Designing a minibinder against a Prevotella thioesterase domain protein

The target is a thioesterase domain-containing protein from Prevotella, possibly one domain of a longer chain. Its binding site spans several strands, nearby loops and a helix.

Target sequence: MDSKHIINPWKEVEGYDCFGCSPDNPLGLHMEFQEEGEDIVCHWHPQAHFQGWVNTMHGGILSTLCDETAGWVVFRKLQTTGVTTRLDVHYKKPVMTTDDTITIRGHVIGQKRNLVTVAVTIQNQCGDTCVTCEATYYTFPPEKAREMGFTHCRVEGE

Starting binder: GEEEKEFEDLLDMAIDLYEEYGEEMSFEEIKEQFRYLFNIYFLFSPSKPSKEEKDKMFEKLVRLLREYAREREEERAQ

A model of the two together, with the target as the first chain:
């Protein structure tokens, strides 16, 4: 399956320093995203300073990985921005701070008017599903999205 | 005008929340989620209304939402 790098739509927005995706936030997660068919995918490396219990990823950080991924599904698939209204997160298997690359993967599973539901999973390097999430986003009309600094979300080559 | 468009956007937002969550959340819970999104909407608004102006608009929108919810319940009962 072809994987295409998604160009960060927020880099030129004044004041942008997102904890999830800004490459310049020194405290941030530095998430980067690929498009693989209907999926939005982040390959991410756990680090020791994100621990909750000894050597385990903090559950709040795992939920942030899910939330950010769902946001990027909205940016890319719906070409707008939105606000999280709900995260329903289920922790099934620990993610260790010593794990190598984990994969966060999201796709749209439903839409009613301006509310979108995104399914997100986190898999470890062995392919185990460690976290599942259903995220609900309120999406804005295009004019309002532009006021928030969003214009478009493209992949390389578009 | 622009203020009428903002009012229409926010009324749509309130209705969307009711249609999505009305079977699982109380009206008051929906109202508080709407309040959260309402405040975010104005963080990036060029209009810059005062707190008093926002409060008055919010109260009017909640009243309209309550009327909408009542009409939906009456339609389902028929």
């Amino acid at each position: 399956m072809d994987s295409k790098h998604i160009i960060n739509p927020w880099k030129e927005v004044e004041g942008y320093d997102c904890f999830g995706c800004s490459p310049d936030n020194p405290l941030g997660l530095h998430m980067e995203f690929q498009e693989e068919g209907e999926d939005i995918v982040c390959h991410w490396h756990p680090q020791a300073h994100f621990q909750g219990w000894v050597n385990t990823m903090h559950g709040g950080i795992l939920s942030t990985l899910c939330d950010e991924t769902a946001g990027w599904v909205v940016f890319r698939k719906l070409q707008t921005t939105g606000v999280t209204t709900r995260l329903d997160v289920h922790y099934k298997k620990p993610v260790m701070t010593t794990d190598d690359t984990i994969t966060i993967r999201g796709h749209v599973i439903g839409q009613k008017r301006n509310l979108v539901t995104v399914a997100v999973t986190i898999q470890n390097q062995c392919g185990d599903t460690c976290v599942t999430c259903e995220a609900t986003y309120y999406t804005f009309p295009p004019e309002k999205a532009r006021e928030m600094g969003f214009t478009h979300c493209r992949v390389e080559g578009e | 005008g622009e203020e009428e468009k903002e009012f229409e956007d926010l009324l749509d937002m309130a209705i969307d929340l009711y249609e999505e969550y009305g079977e699982e959340m109380s009206f008051e819970e929906i109202k508080e989620q709407f309040r959260y999104l309402f405040n975010i909407y104005f963080l990036f608004s060029p209009s810059k209304p005062s707190k008093e102006e926002k409060d008055k608009m919010f109260e009017k929108l909640v009243r309209l939402l309550r009327e909408y919810a009542r009409e939906r319940e009456e339609e389902r009962a028929q």

Every structure and binding effect described here is predicted by computer, not measured. The binder has 78 residues, and any residue numbered higher belongs to the target. Each round mutates the best binder so far, called the reference.

Round 1. Binder Tyr41 lies against target Phe140 and Lys144, with a backbone hydrogen bond to the lysine. What does Tyr41Glu do?

Result: The mutation is disfavored by the calculation. Glutamate keeps the Lys144 contacts and adds a salt bridge there, but loses Phe140. The charge pair apparently cannot replace aromatic packing.

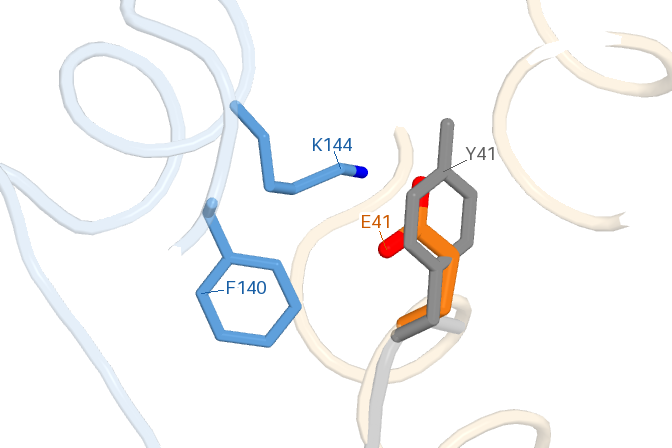
Tyr41Glu beside Phe140 and Lys144, with the old side chain gray, the new one orange and target residues blue. Dashes in these pictures mark polar contacts in a single prediction; only those that persist from model to model count as bonds in the text.

Round 2. Binder Leu37 nestles against target Val83, Thr85 and Tyr138. How does Leu37Gln fare?

Result: It comes out behind in the prediction. Glutamine keeps Val83 and hydrogen-bonds to the Thr84 backbone, but leaves Thr85 and Tyr138. This spot probably prefers a nonpolar side chain.

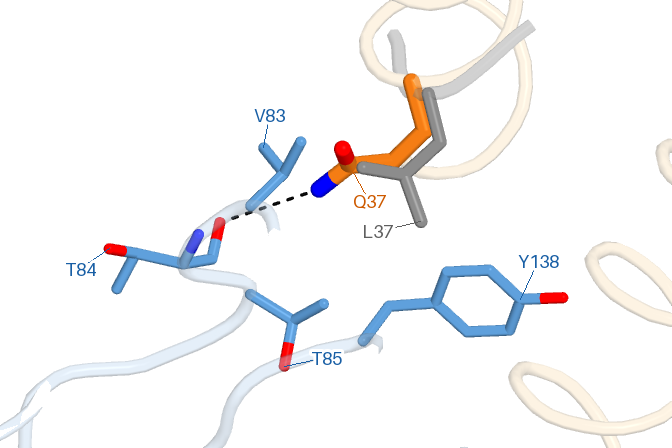
Leu37Gln with target Val83, Thr84, Thr85 and Tyr138.

Round 3. Binder Met13 touches target Tyr138, and Phe44 touches Met148. What follows from Met13Val with Phe44Ile?

Result: The pair is inferior by the score. Val13 stays on Tyr138, adding a backbone hydrogen bond, and Ile44 reaches Phe140, Lys144 and Met148. Binder Tyr21 loses its hydrogen bond to Thr85, which may matter, but neither mutation can be blamed alone.

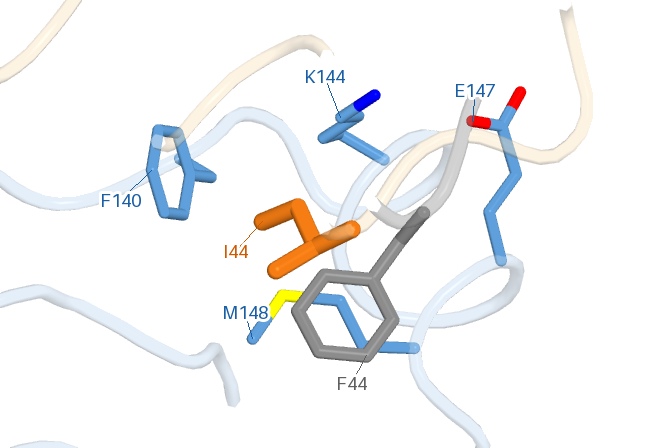
Phe44Ile with target Phe140, Lys144, Glu147 and Met148.

Round 4. Binder Tyr36 rests on target Val83. What happens with Tyr36Arg?

Result: It is computed to be favorable and joins the reference. Arginine trades the Val83 contact for a hydrogen bond to the Thr84 backbone, while binder Tyr21 gains packing against Thr85. A long hydrogen-bond donor plausibly suits the accessible backbone of this strand.

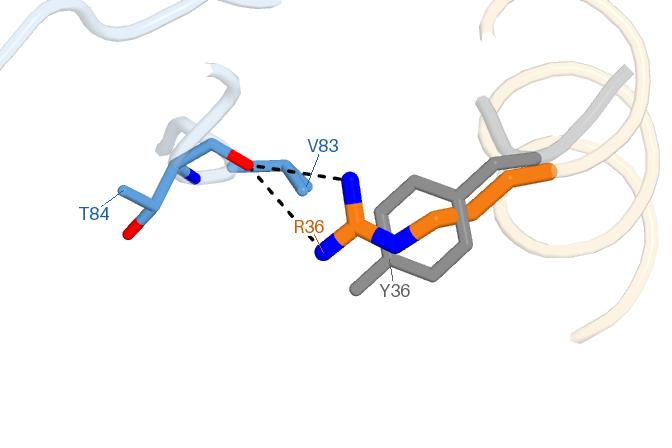
Tyr36Arg with target Val83 and Thr84.

Round 5. Binder Gln33 now lies against target Thr85, and Arg36 bonds to the Thr84 backbone. How do Gln33His and Arg36Asp perform together?

Result: They come out far behind in the prediction. His33 still meets Thr85, but Asp36 has no lasting contact, and Tyr21 loses its packing. Aspartate is short and cannot donate the hydrogen bond, a likely cost, though histidine may contribute.

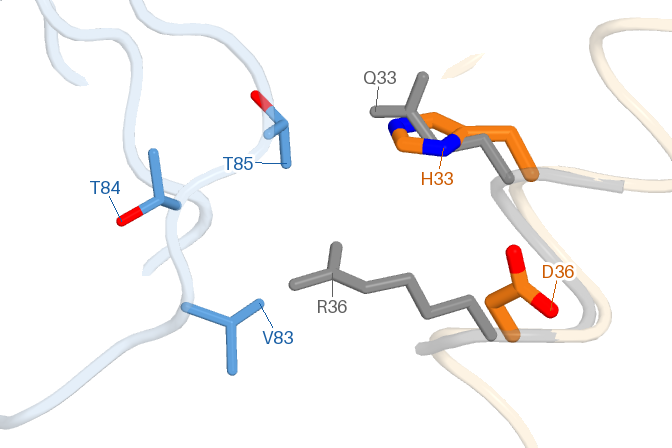
Gln33His and Arg36Asp with target Val83, Thr84 and Thr85.

Round 6. Binder Glu20 sits against target Leu115. What is the effect of Glu20Phe?

Result: The design is superior by the score and becomes the reference. The ring contacts Lys112, Leu115 and Thr136, and binder Leu17 also settles against Leu115. Phenylalanine probably covers the nonpolar parts of this patch better than a charged side chain.

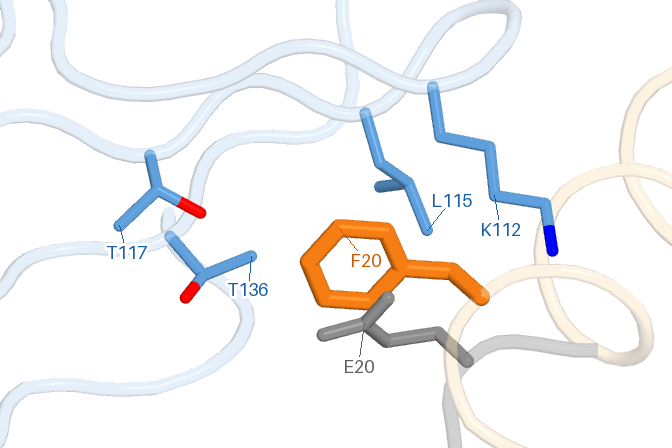
Glu20Phe with target Lys112, Leu115, Thr117 and Thr136.

Round 7. In this reference, binder Leu37 touches target Val83 and Tyr138. What comes of Leu37Val?

Result: The calculation strongly disfavors it. Valine retains Tyr138 but loses Val83, suggesting that it is too short to span the gap.

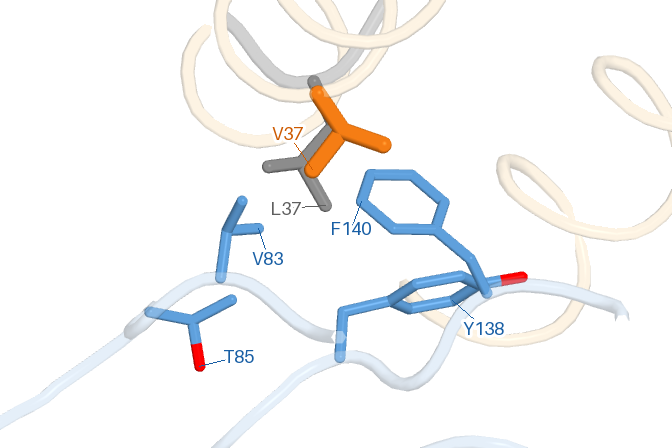
Leu37Val with target Val83, Thr85, Tyr138 and Phe140.

Round 8. What if Leu37Phe replaces the same leucine, between target Val83 and Tyr138, with a ring?

Result: This is far inferior by the score. Phenylalanine meets Val83 and Thr85 but loses Tyr138. Leucine's shape seems to matter as well as its hydrophobicity.

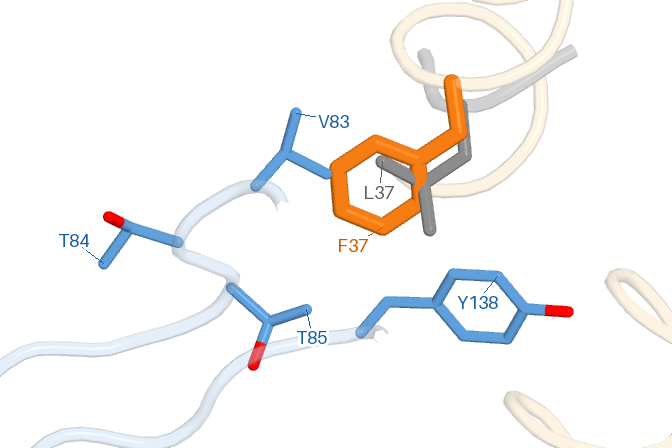
Leu37Phe with target Val83, Thr84, Thr85 and Tyr138.

Round 9. Binder Tyr21 hydrogen-bonds to target Thr85 and lies across it and Arg86. How does Tyr21Gln compare?

Result: It is computed to be highly unfavorable. Glutamine only grazes Thr85. Its amide can form hydrogen bonds, but presumably lacks the reach and broad surface of tyrosine.

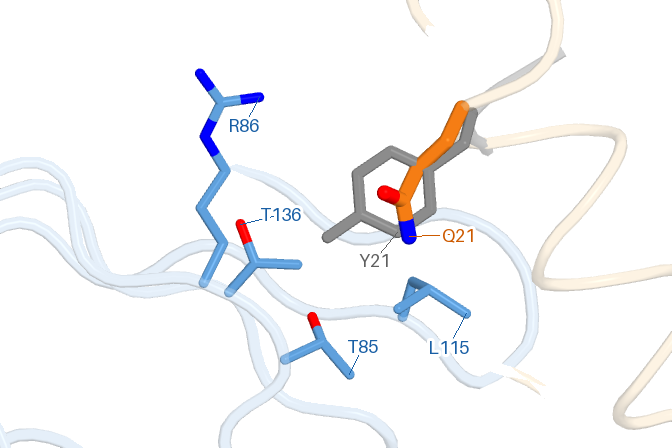
Tyr21Gln with target Thr85, Arg86, Leu115 and Thr136.

Round 10. Binder Leu17, in the first helix, leans on target Leu115. What does Leu17Thr bring?

Result: The prediction puts it far behind. Threonine hardly reaches Leu115, and both Tyr21's packing and Gln33's hydrogen bond at Thr85 disappear. The leucine may help position its neighbors.

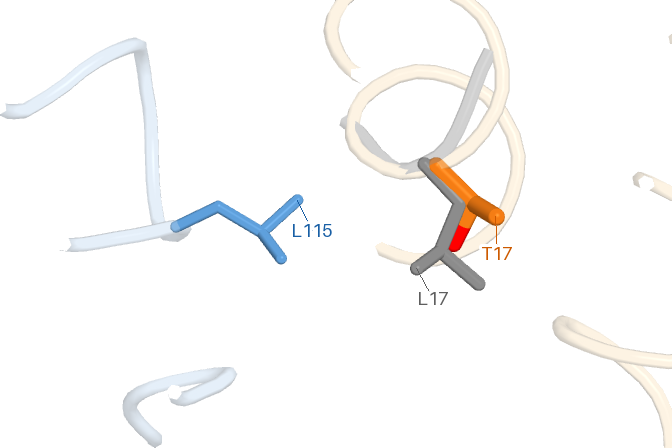
Leu17Thr with target Leu115.

Round 11. Binder Glu19 makes a salt bridge and a backbone hydrogen bond with target Lys112 and touches Arg113. Tyr41 retains its Lys144 contacts but no longer meets Phe140. What do Glu19Asp and Tyr41Trp do together?

Result: The pair is favored by the calculation, and both enter the reference. Asp19 keeps only the backbone bond, while Trp41 holds Lys144 and extends over Phe140 and Pro141. The larger ring is a plausible source of the gain, but neither mutation is tested alone.

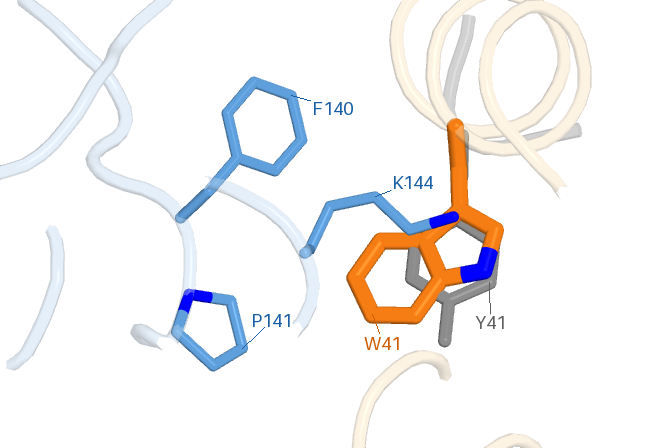
Tyr41Trp with target Phe140, Pro141 and Lys144.

Round 12. Binder Leu37 still bridges target Val83 and Tyr138. How does Leu37Val fare in the new reference?

Result: Again it is far inferior by the score. Valine touches Tyr138 and Phe140 but misses Val83, and binder Asp12 loses its salt bridge to Arg113. The repeat supports the idea that leucine's reach matters.

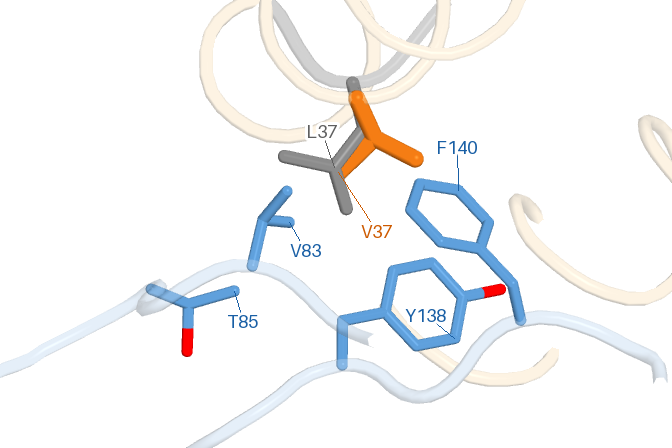
Leu37Val with target Val83, Thr85, Tyr138 and Phe140.

Round 13. Binder Phe20 covers target Lys112, Leu115 and Thr136, while Arg36 bonds to the Thr84 backbone. What happens with Phe20Met plus Arg36Asn?

Result: The combination is computed to be unfavorable. Methionine keeps only Leu115, and asparagine finds no stable partner. Reduced coverage, shorter reach or both could be responsible.

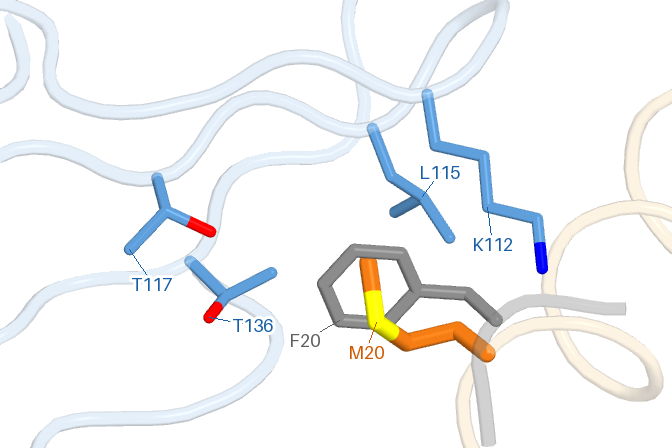
Phe20Met with target Lys112, Leu115, Thr117 and Thr136.

Round 14. Binder Leu17 now only brushes target Thr85 and Leu115. What does Leu17Phe change?

Result: The design comes out far behind in the prediction. The ring settles on Thr85, while Tyr21's packing and Gln33's hydrogen bond there vanish, as they do with Leu17Thr. Leucine appears to be the size that keeps these neighbors in place.

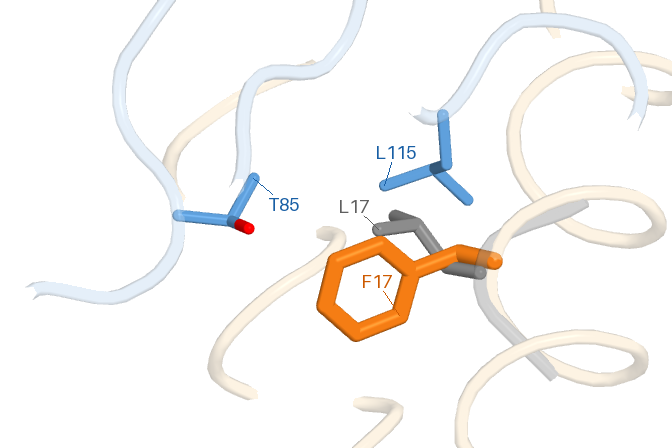
Leu17Phe with target Thr85 and Leu115.

Round 15. In the binder's loops, Glu24 forms a salt bridge with target Arg86, and Ser45 skims Lys144 and Glu147. How do Glu24Gln and Ser45Asn compare?

Result: The pair is about level by the score, so the reference stays. Gln24 gives up the salt bridge, and Asn45 remains at the fringe. The bridge may be dispensable, or new contacts elsewhere, such as binder Asp16 with Tyr138, may compensate.

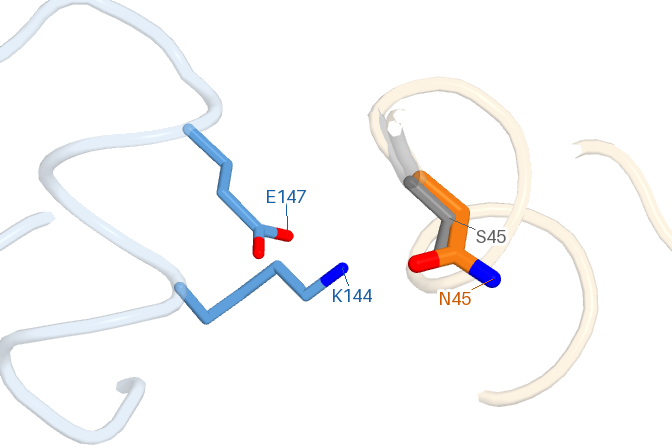
Ser45Asn with target Lys144 and Glu147.

Round 16. Binder Tyr21 engages target Thr85 and Arg86, and loop residue Met25 lightly touches Arg86. What follows from Tyr21Gln with Met25Ile?

Result: The calculation disfavors the pair. Neither new residue holds a contact, and the Glu24 salt bridge and Gln33 hydrogen bond are lost. Given round 9, removing tyrosine is the likely cause.

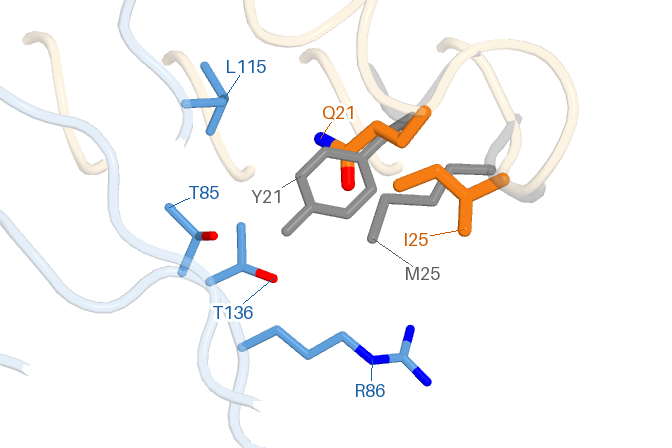
Tyr21Gln and Met25Ile with target Thr85, Arg86, Leu115 and Thr136.

The best design is the reference from round 11, carrying Glu19Asp, Glu20Phe, Tyr36Arg and Tyr41Trp. It is far superior to the start by the score, and its interface is predicted with confidence.

Final binder: GEEEKEFEDLLDMAIDLYDFYGEEMSFEEIKEQFRRLFNIWFLFSPSKPSKEEKDKMFEKLVRLLREYAREREEERAQ

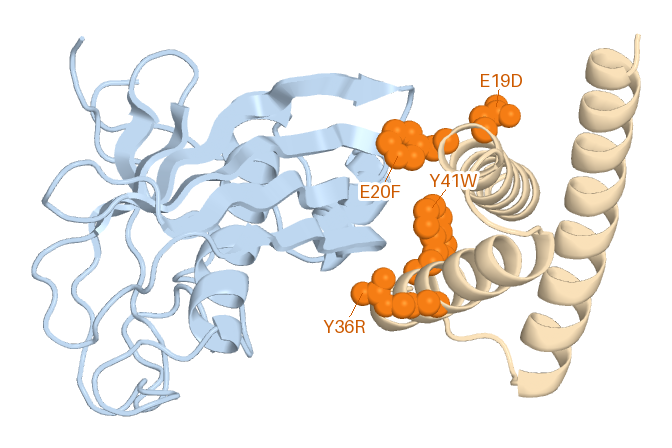
The final complex, with the target pale blue, the binder pale orange and side chains that differ from the start as orange spheres.

The predictions favor aromatic side chains on both binder helices: phenylalanine at 20 over target Lys112, Leu115 and Thr136, tyrosine at 21 against Thr85 and Arg86, and tryptophan at 41, tested only alongside Asp19, over Phe140, Pro141 and Lys144. They also favor leucine at 37 between Val83 and Tyr138, leucine at 17 in an apparent supporting role, and a long donor, arginine, at 36 for the Thr84 backbone. Binder Asp12 and Asp16 pair with Arg113, though neither is varied. Avoid resizing either leucine or replacing the rings at 21 and 41 with smaller polar side chains, even when the model shows a new contact in return.